# Interface mutations in a minibinder against a bacterial cupin

An arginine on a strand of the target, a bacterial cupin, offers a binder both a positive charge and a long aliphatic stem. Proline-containing loops make up much of the surrounding site.

Target sequence: MDIKRSGSQPSRRAPAENFTGTVRVDPLFQAPEPARVTGSSVTFEPGARTNWHTHPLGQTLLITAGLGWVQRDGGPIEEVRPGDVVWIPPGEKHWHGASPTTAMTHIAIQEALNGETARWLERVSDEDYRR

Starting minibinder, 94 residues: SEEAEKLRALLRAYENRMETLLDALETLARYVRYFYNRLVELIESGDESEEAQEEIERLIRGIETNFEWMGMAVEEYAETQQRYREVAAALAAQ

A model of the two together, with the target as the first chain:
């Protein structure tokens, strides 16, 4: 049994090429082989969000704080709140982030396929974000 | 024994991985069909705008990405199946 204490791992800023606004990533775990699952806590400042992207083996989001927005390709923007769980299937194009006025934190859990957890696509413009 | 318990845990992990890869293949294929149907609809609309051309390129990229991942998933499934057989043989020798 291995306990990783809260605050014991360094935070990092999410890369600007794949995110709009200020986003902080707090690593939580990376399971050893044969598992390939990883987990991070991700905090979005108001208005901050991912680019559109996909995951080869899907992604689970557990909303822990604030007010989030999520959208799948071809669907509406949906609001998510602490306690909500979002499942994004393999290959589904989507984005997620904070609402315009309130920060959002979620835990993200995904599996790697051949070392990849995501493929990043186009930025979510301010016009599309406000729809 | 402790060794046999470790080998059984590995077999369960490989079984779970193979199931995950099969489920992913089904979903990736469904999204190829989704992107393809949207691509066909957009082409048949006759929309020649710059926006339509950019969307065509994004749809093609979505199809290509999902096919690439399907190929990787098939390859990993075969590798995992081989490792499963090796561990099962080692367990049988306990």
């Amino acid at each position: 049994m291995d306990i990783k204490r809260s605050g014991s791992q360094p935070s990092r800023r999410a890369p600007a090429e794949n995110f709009t606004g200020t986003v902080r990533v707090d690593p939580l775990f990376q399971a050893p082989e044969p598992a390939r699952v990883t987990g991070s806590s991700v905090t979005f400042e108001p208005g901050a969000r991912t680019n559109w992207h996909t995951h080869p083996l899907g992604q689970t989001l557990l909303i822990t704080a604030g007010l989030g927005w999520v959208q799948r390709d071809g669907g509406p923007i949906e609001e998510v709140r602490p306690g909500d769980v979002v499942w994004i299937p393999p290959g589904e194009k989507h984005w997620h982030g904070a609402s315009p006025t309130t920060a959002m934190t979620h835990i993200a859990i995904q599996e790697a396929l051949n070392g990849e957890t995501a493929r990043w696509l186009e930025r979510v413009s301010d016009e599309d974000y406000r729809r | 024994s402790e060794e046999a318990e470790k080998l059984r845990a590995l077999l369960r992990a490989y079984e779970n991985r193979m199931e995950t890869l099969l489920d992913a293949l089904e979903t990736l294929a469904r999204y190829v069909r989704y992107f393809y149907n949207r691509l066909v609809e957009l082409i048949e609309s006759g929309d020649e705008s710059e926006e339509a051309q950019e969307e065509i390129e994004r749809l093609i990229r979505g199809i290509e990405t999902n096919f690439e991942w399907m190929g990787m998933a098939v390859e990993e499934y075969a590798e995992t199946q081989q490792r499963y057989r090796e561990v099962a043989a080692a367990l049988a020798a306990q």

All structures and outcomes are computed, with each mutation's effect inferred from a predicted interface rather than measured.

Binder helix 1 runs past target P34, P90 and D73, while helix 2 meets target P56, L113 and the arginine, R119. Each trial mutates the parent sequence, the best design so far.

## Trial 1: T20H and Y31R

T20H with Y31R is flagged for a large predicted affinity loss. Binder T20 only grazes target E111, whereas Y31 lies against target G91 and E92 and hydrogen-bonds to the latter. Arginine gives up that flat ring, but no reliable complex emerges to show which mutation matters.

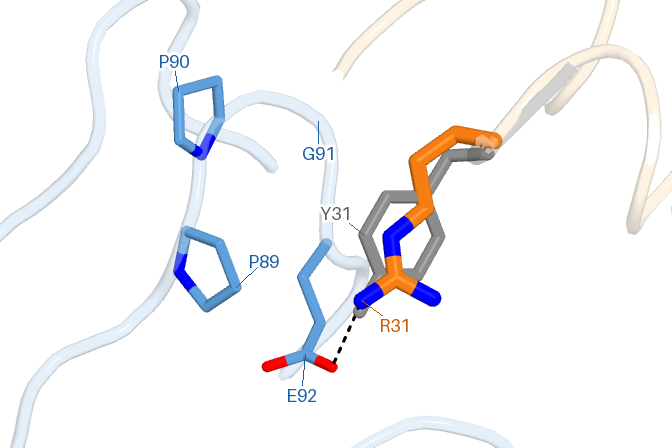
Y31R near target P89, P90, G91 and E92, with the old side chain gray, the new one orange and target residues blue. Dashes in these pictures mark polar contacts in a single prediction; only those that persist from model to model count as bonds in the text.

## Trial 2: L21M and A24I

With L21M and A24I, predicted association deteriorates sharply. In helix 1, L21 brushes target L57 and L113, and A24 rests against target P90. Branched isoleucine may crowd the proline, although the variant's placement is too uncertain to tell.

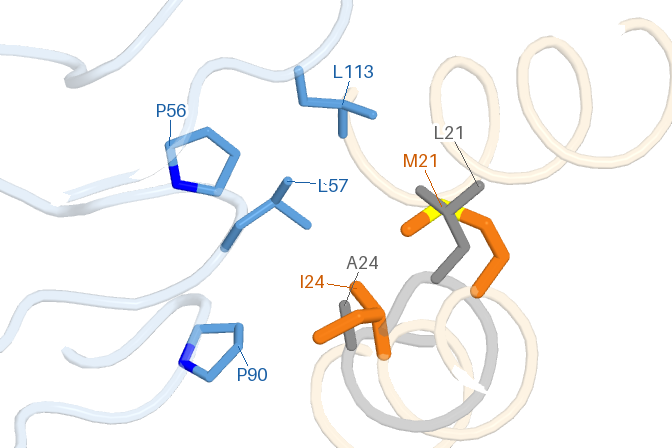
A24I and L21M near target P56, L57, P90 and L113.

## Trial 3: Y31F and W69Y

The computed effect of Y31F and W69Y is favorable for binding. Binder F31 loses the hydrogen bond to target E92 but keeps the ring contacts and adds target P89. Binder Y69 retains target P56 and R119, leaves H55 and L113, and hydrogen-bonds to T54 instead of E116.

Binder N66 also gains a hydrogen bond to the backbone of target G91, suggesting a closer fit at that loop. Both mutations are carried forward, with their contributions unresolved.

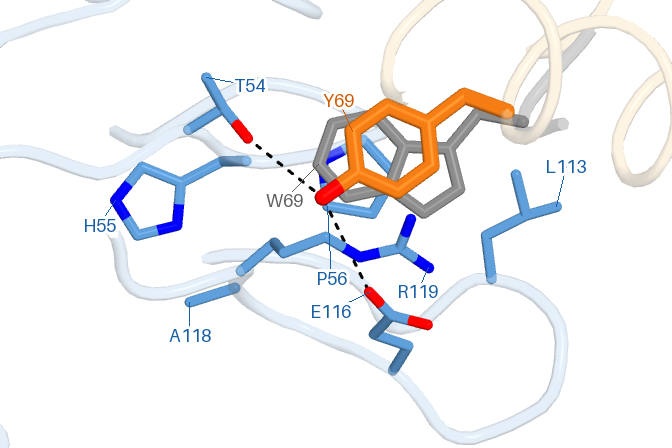
W69Y near target T54, H55, P56, L113, E116 and R119.

## Trial 4: E68I and Y69R

After E68I and Y69R, predicted affinity falls far below that of the parent sequence, and no dependable pose is found. Binder E68 normally forms a salt bridge with target R119, which Y69 also contacts. Removing the acid while adding a positive charge plausibly makes this patch repulsive.

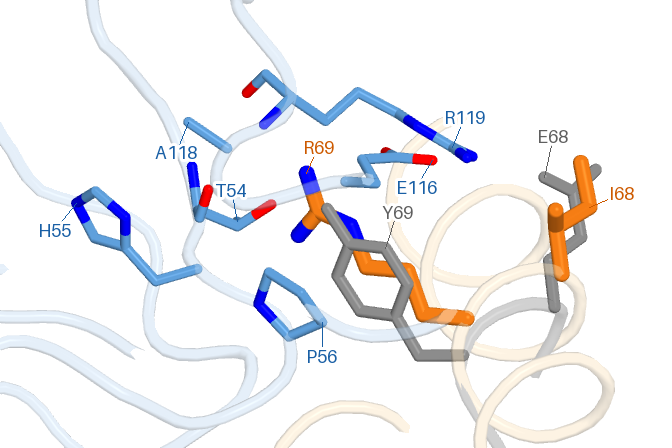
Y69R and E68I, overlaid on the earlier pose, near target T54, P56 and R119.

## Trial 5: Y34W and R38S

Y34W and R38S signal a large loss of predicted affinity. In the parent sequence, Y34 hydrogen-bonds to the side chain and backbone of target D73, and R38 pairs with its charge. The mutations remove both hydroxyl and cation, possibly explaining why the complex cannot be modelled reliably.

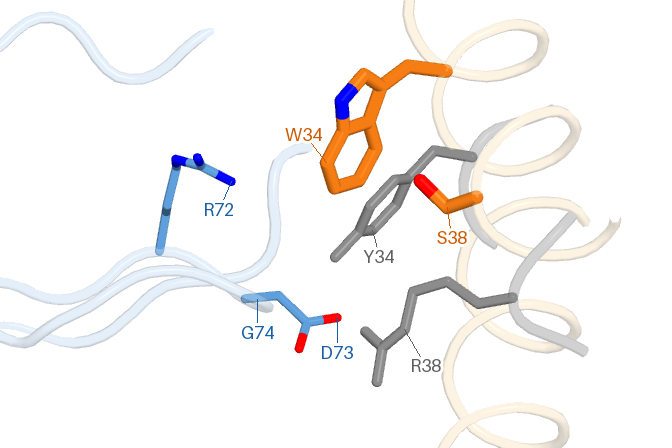
Y34W and R38S near target R72, D73 and G74.

## Trial 6: L28I and E68Y

Modelled association weakens greatly with L28I and E68Y, leaving the pose uncertain. Isoleucine shifts the branch point of a binder side chain that meets target P90, and tyrosine cannot replace the salt bridge to target R119. Either could contribute.

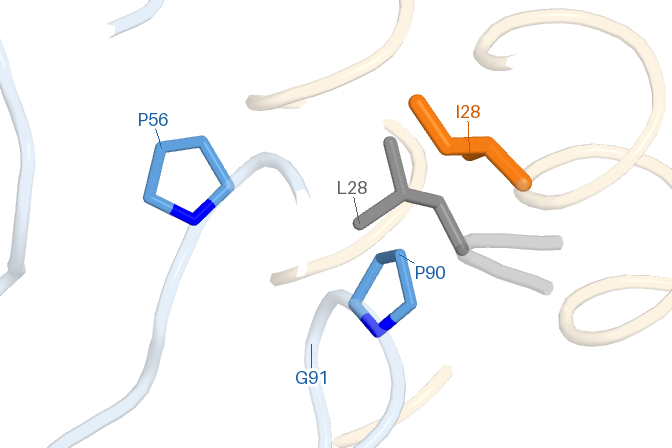
L28I near target P56, P90 and G91.

## Trial 7: Y34R and Y69W

Y34R with Y69W is predicted to be strongly unfavorable. Binder R34 abandons the hydrogen bonds to target D73 and approaches the like-charged target R72, while binder R38 loses its salt bridge. The restored tryptophan still hydrogen-bonds to target T54 and contacts P56, E116, A118 and R119. Disruption around target D73 is one possible cause, but the larger ring may also matter.

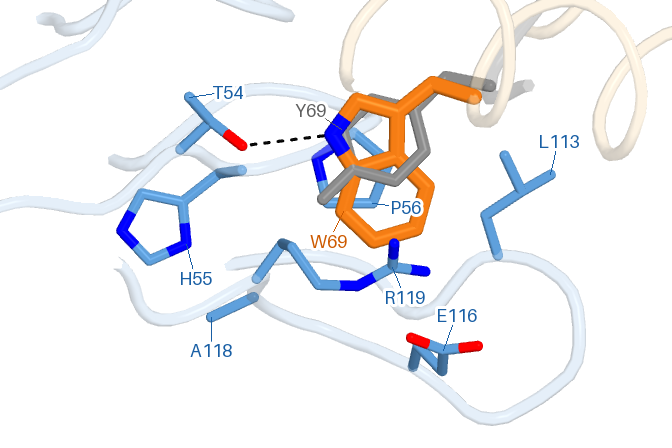
Y69W near target T54, P56, E116, A118 and R119.

## Trial 8: T65I and E68D

T65I and E68D raise predicted affinity over the parent sequence. In helix 2, I65 keeps threonine's contact with target R119 and also reaches target L121, a suitable nonpolar partner. The shorter D68 preserves the salt bridge and now nestles against R119.

Binder Y69 adds close contacts with target T54 and G91, so this whole patch may fit more snugly. Both mutations join the parent sequence.

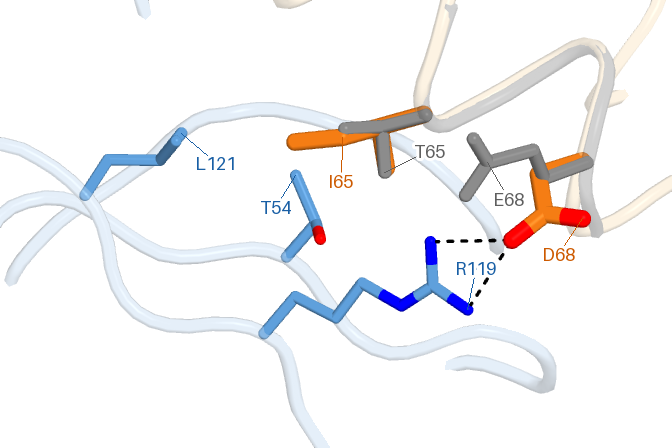
T65I and E68D near target T54, R119 and L121.

## Trial 9: R17G and A24R

R17G and A24R are flagged for a steep drop in computed affinity, with no trustworthy pose. Glycine removes binder R17's salt bridge to target E111 and its hydrogen bond to the backbone of target A112, and may loosen helix 1. Arginine puts a long, charged chain where alanine meets target P90.

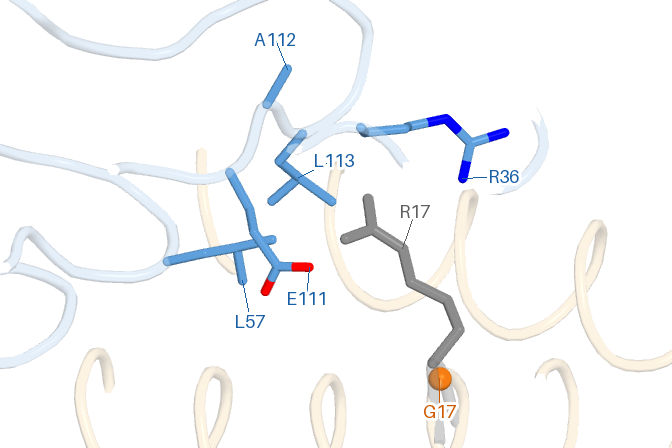
R17G, overlaid on the earlier pose, near target R36, E111 and A112.

## Trial 10: R38K and I65K

With R38K and I65K, predicted association deteriorates severely and the binder's placement is unresolved. Binder K38 retains the charge that pairs with target D73, though with less reach. Binder K65 brings a cation to the spot beside target R119 and L121, a likely mismatch that is not tested alone.

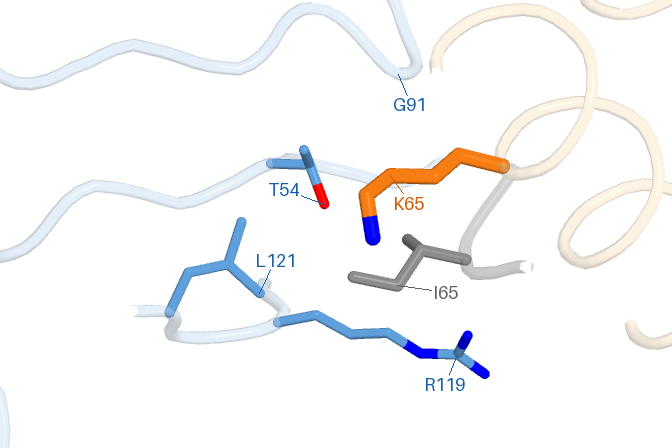
I65K near target R119 and L121.

## Trial 11: L21W and A24G

The modelled effect of L21W and A24G is highly unfavorable. Binder W21 makes fuller contact with target L57 and L113, but G24 no longer holds against target P90, and binder R17 loses its hydrogen bond to target A112. The added bulk may displace helix 1, or glycine may destabilize it.

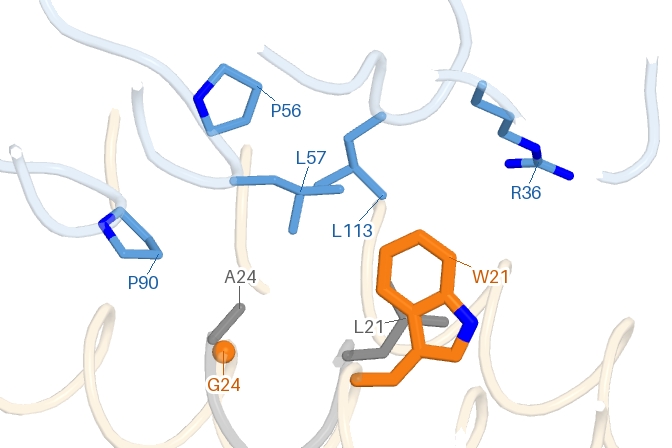
L21W and A24G near target L57, P90 and L113.

## Trial 12: L10M and Y69M

L10M and Y69M leave predicted affinity below that of the parent sequence. Binder M10 slips off target P34, which binder A13 now touches. M69 keeps target P56 and R119 but loses tyrosine's contacts with H55 and G91 and its hydrogen bonds to T54 and the R119 backbone. Nonpolar contact alone may be insufficient here.

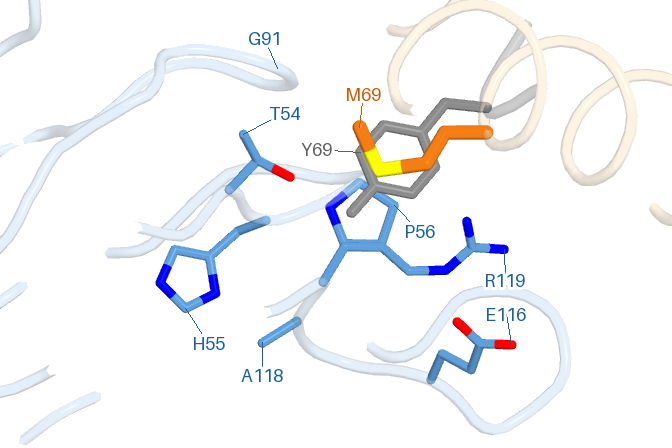
Y69M near target T54, H55, P56, G91 and R119.

## Trial 13: L28K and D68S

L28K with D68S signals a large predicted affinity loss and yields no credible complex. Lysine introduces charge against the nonpolar ring of target P90, while serine removes the charge partner of target R119. Both are plausible liabilities.

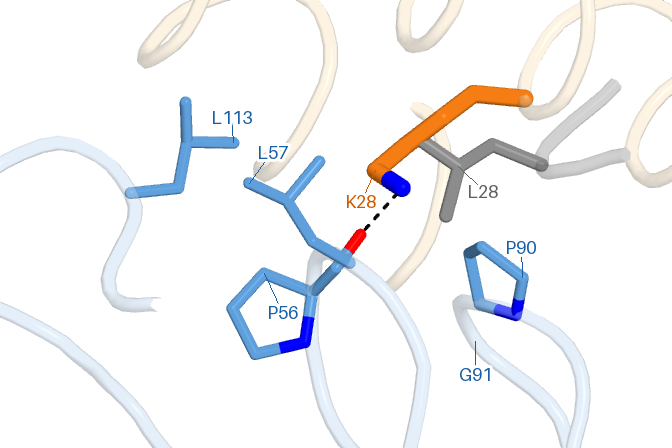
L28K near target P56, P90 and G91.

## Trial 14: R17H and L28F

With R17H and L28F, predicted association seems to hold. Binder H17 trades the salt bridge and backbone bond for hydrogen bonds to target R36 and E111, relieving the like-charge encounter with R36. F28 spreads from target P90 onto P56 and G91. However, binder I65 and Y69 each lose an interaction with target R119, perhaps offsetting these gains. The parent sequence stays unchanged.

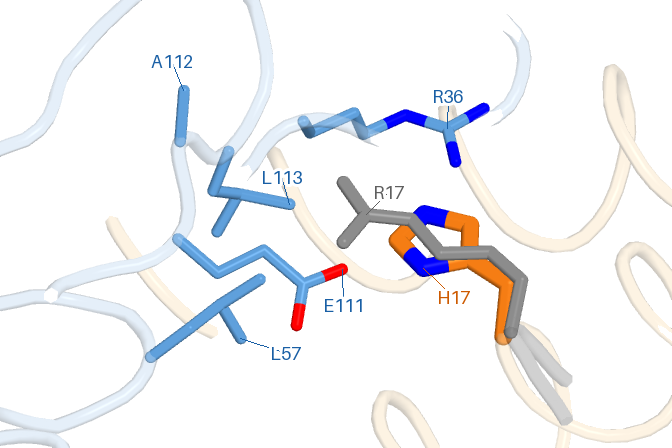
R17H near target R36, E111 and A112.

## Trial 15: F31H and R58K

F31H and R58K are computed to be unfavorable for binding. Binder H31 hydrogen-bonds to the backbone of target P90 and still touches E92, but leaves P89 and G91. Binder K58 fails to keep arginine's salt bridge to target E122. Binder Y34 and R38 also release target D73, so the loss may be spread across both helices.

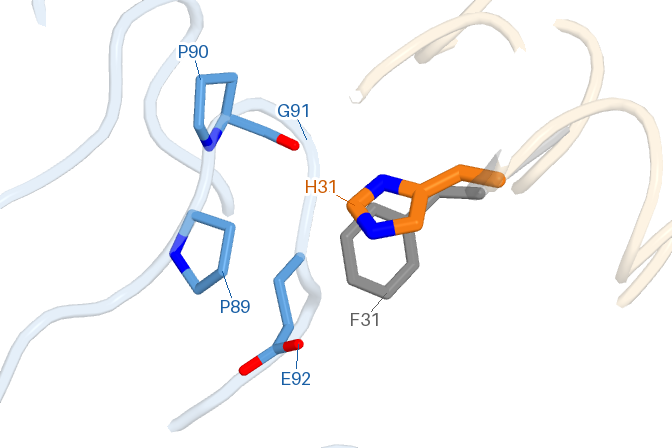
F31H near target P89, P90, G91 and E92.

## Trial 16: T27S and Y34R

T27S and Y34R retain roughly the predicted affinity of the parent sequence, and neither is kept. Binder S27 stays against target P90 and adds a hydrogen bond to its backbone. Binder R34 again exchanges its bonds to target D73 for proximity to target R72, and Y69 loses some contacts. Unlike in trial 7, binder R38 keeps its salt bridge, which may help explain the tolerance.

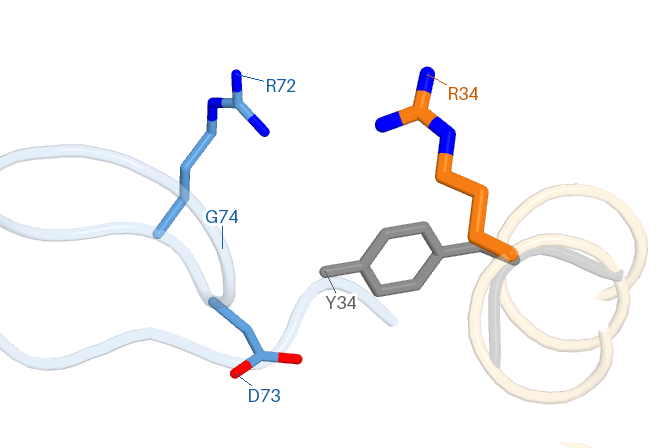
Y34R near target R72, D73 and G74.

## Trial 17: T20K and M72R

T20K with M72R is flagged for a large drop in predicted affinity. Binder K20 gains a salt bridge to target E111. Binder R72 keeps methionine's contact with target L113, but loses N114 and E116 and brings its charge near target R119. Binder Y34 and N66 also lose hydrogen bonds to the target. Repulsion from R119 may outweigh the new ion pair.

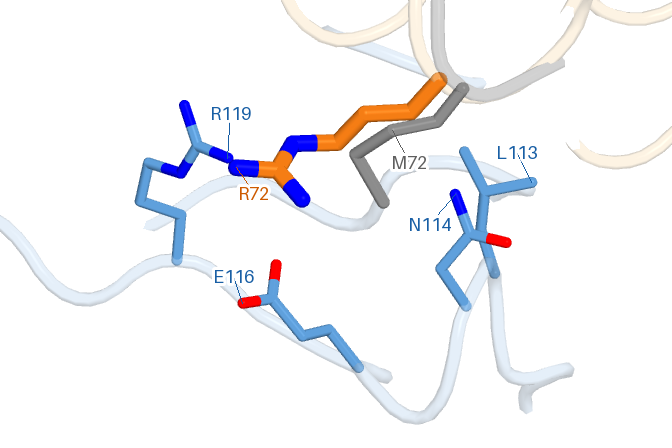
M72R near target L113, N114, E116 and R119.

## The resulting design

The best design comes from trial 8 and carries Y31F, T65I, E68D and W69Y. It is predicted to bind far better than the start, with a confidently modelled interface.

Final sequence: SEEAEKLRALLRAYENRMETLLDALETLARFVRYFYNRLVELIESGDESEEAQEEIERLIRGIEINFDYMGMAVEEYAETQQRYREVAAALAAQ

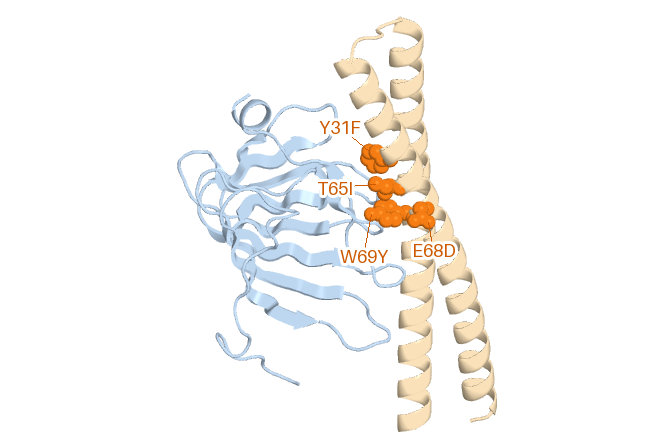
The final complex, with the target pale blue, the binder pale orange and mutated side chains as orange spheres.

## What the predictions favor

Because mutations come in pairs, these preferences are inferences. Around target R119, the predictions favor a nonpolar side chain at binder position 65, an acid at 68, tyrosine at 69 and methionine at 72. Every variant that removes the acid, or puts a cation at one of the other three positions, fares much worse.

Along target P89 to E92, they favor alanine at binder position 24, leucine or phenylalanine at 28, and phenylalanine at 31. Larger side chains and glycine at 24 appear only in large predicted losses.

The edges favor complementary charges, with binder R38 facing target D73 and R58 facing target E122, while binder positions 17, 27 and 34 allow some variation. An added contact, even a salt bridge, is best avoided if it costs existing interactions around target R119, P90 or D73.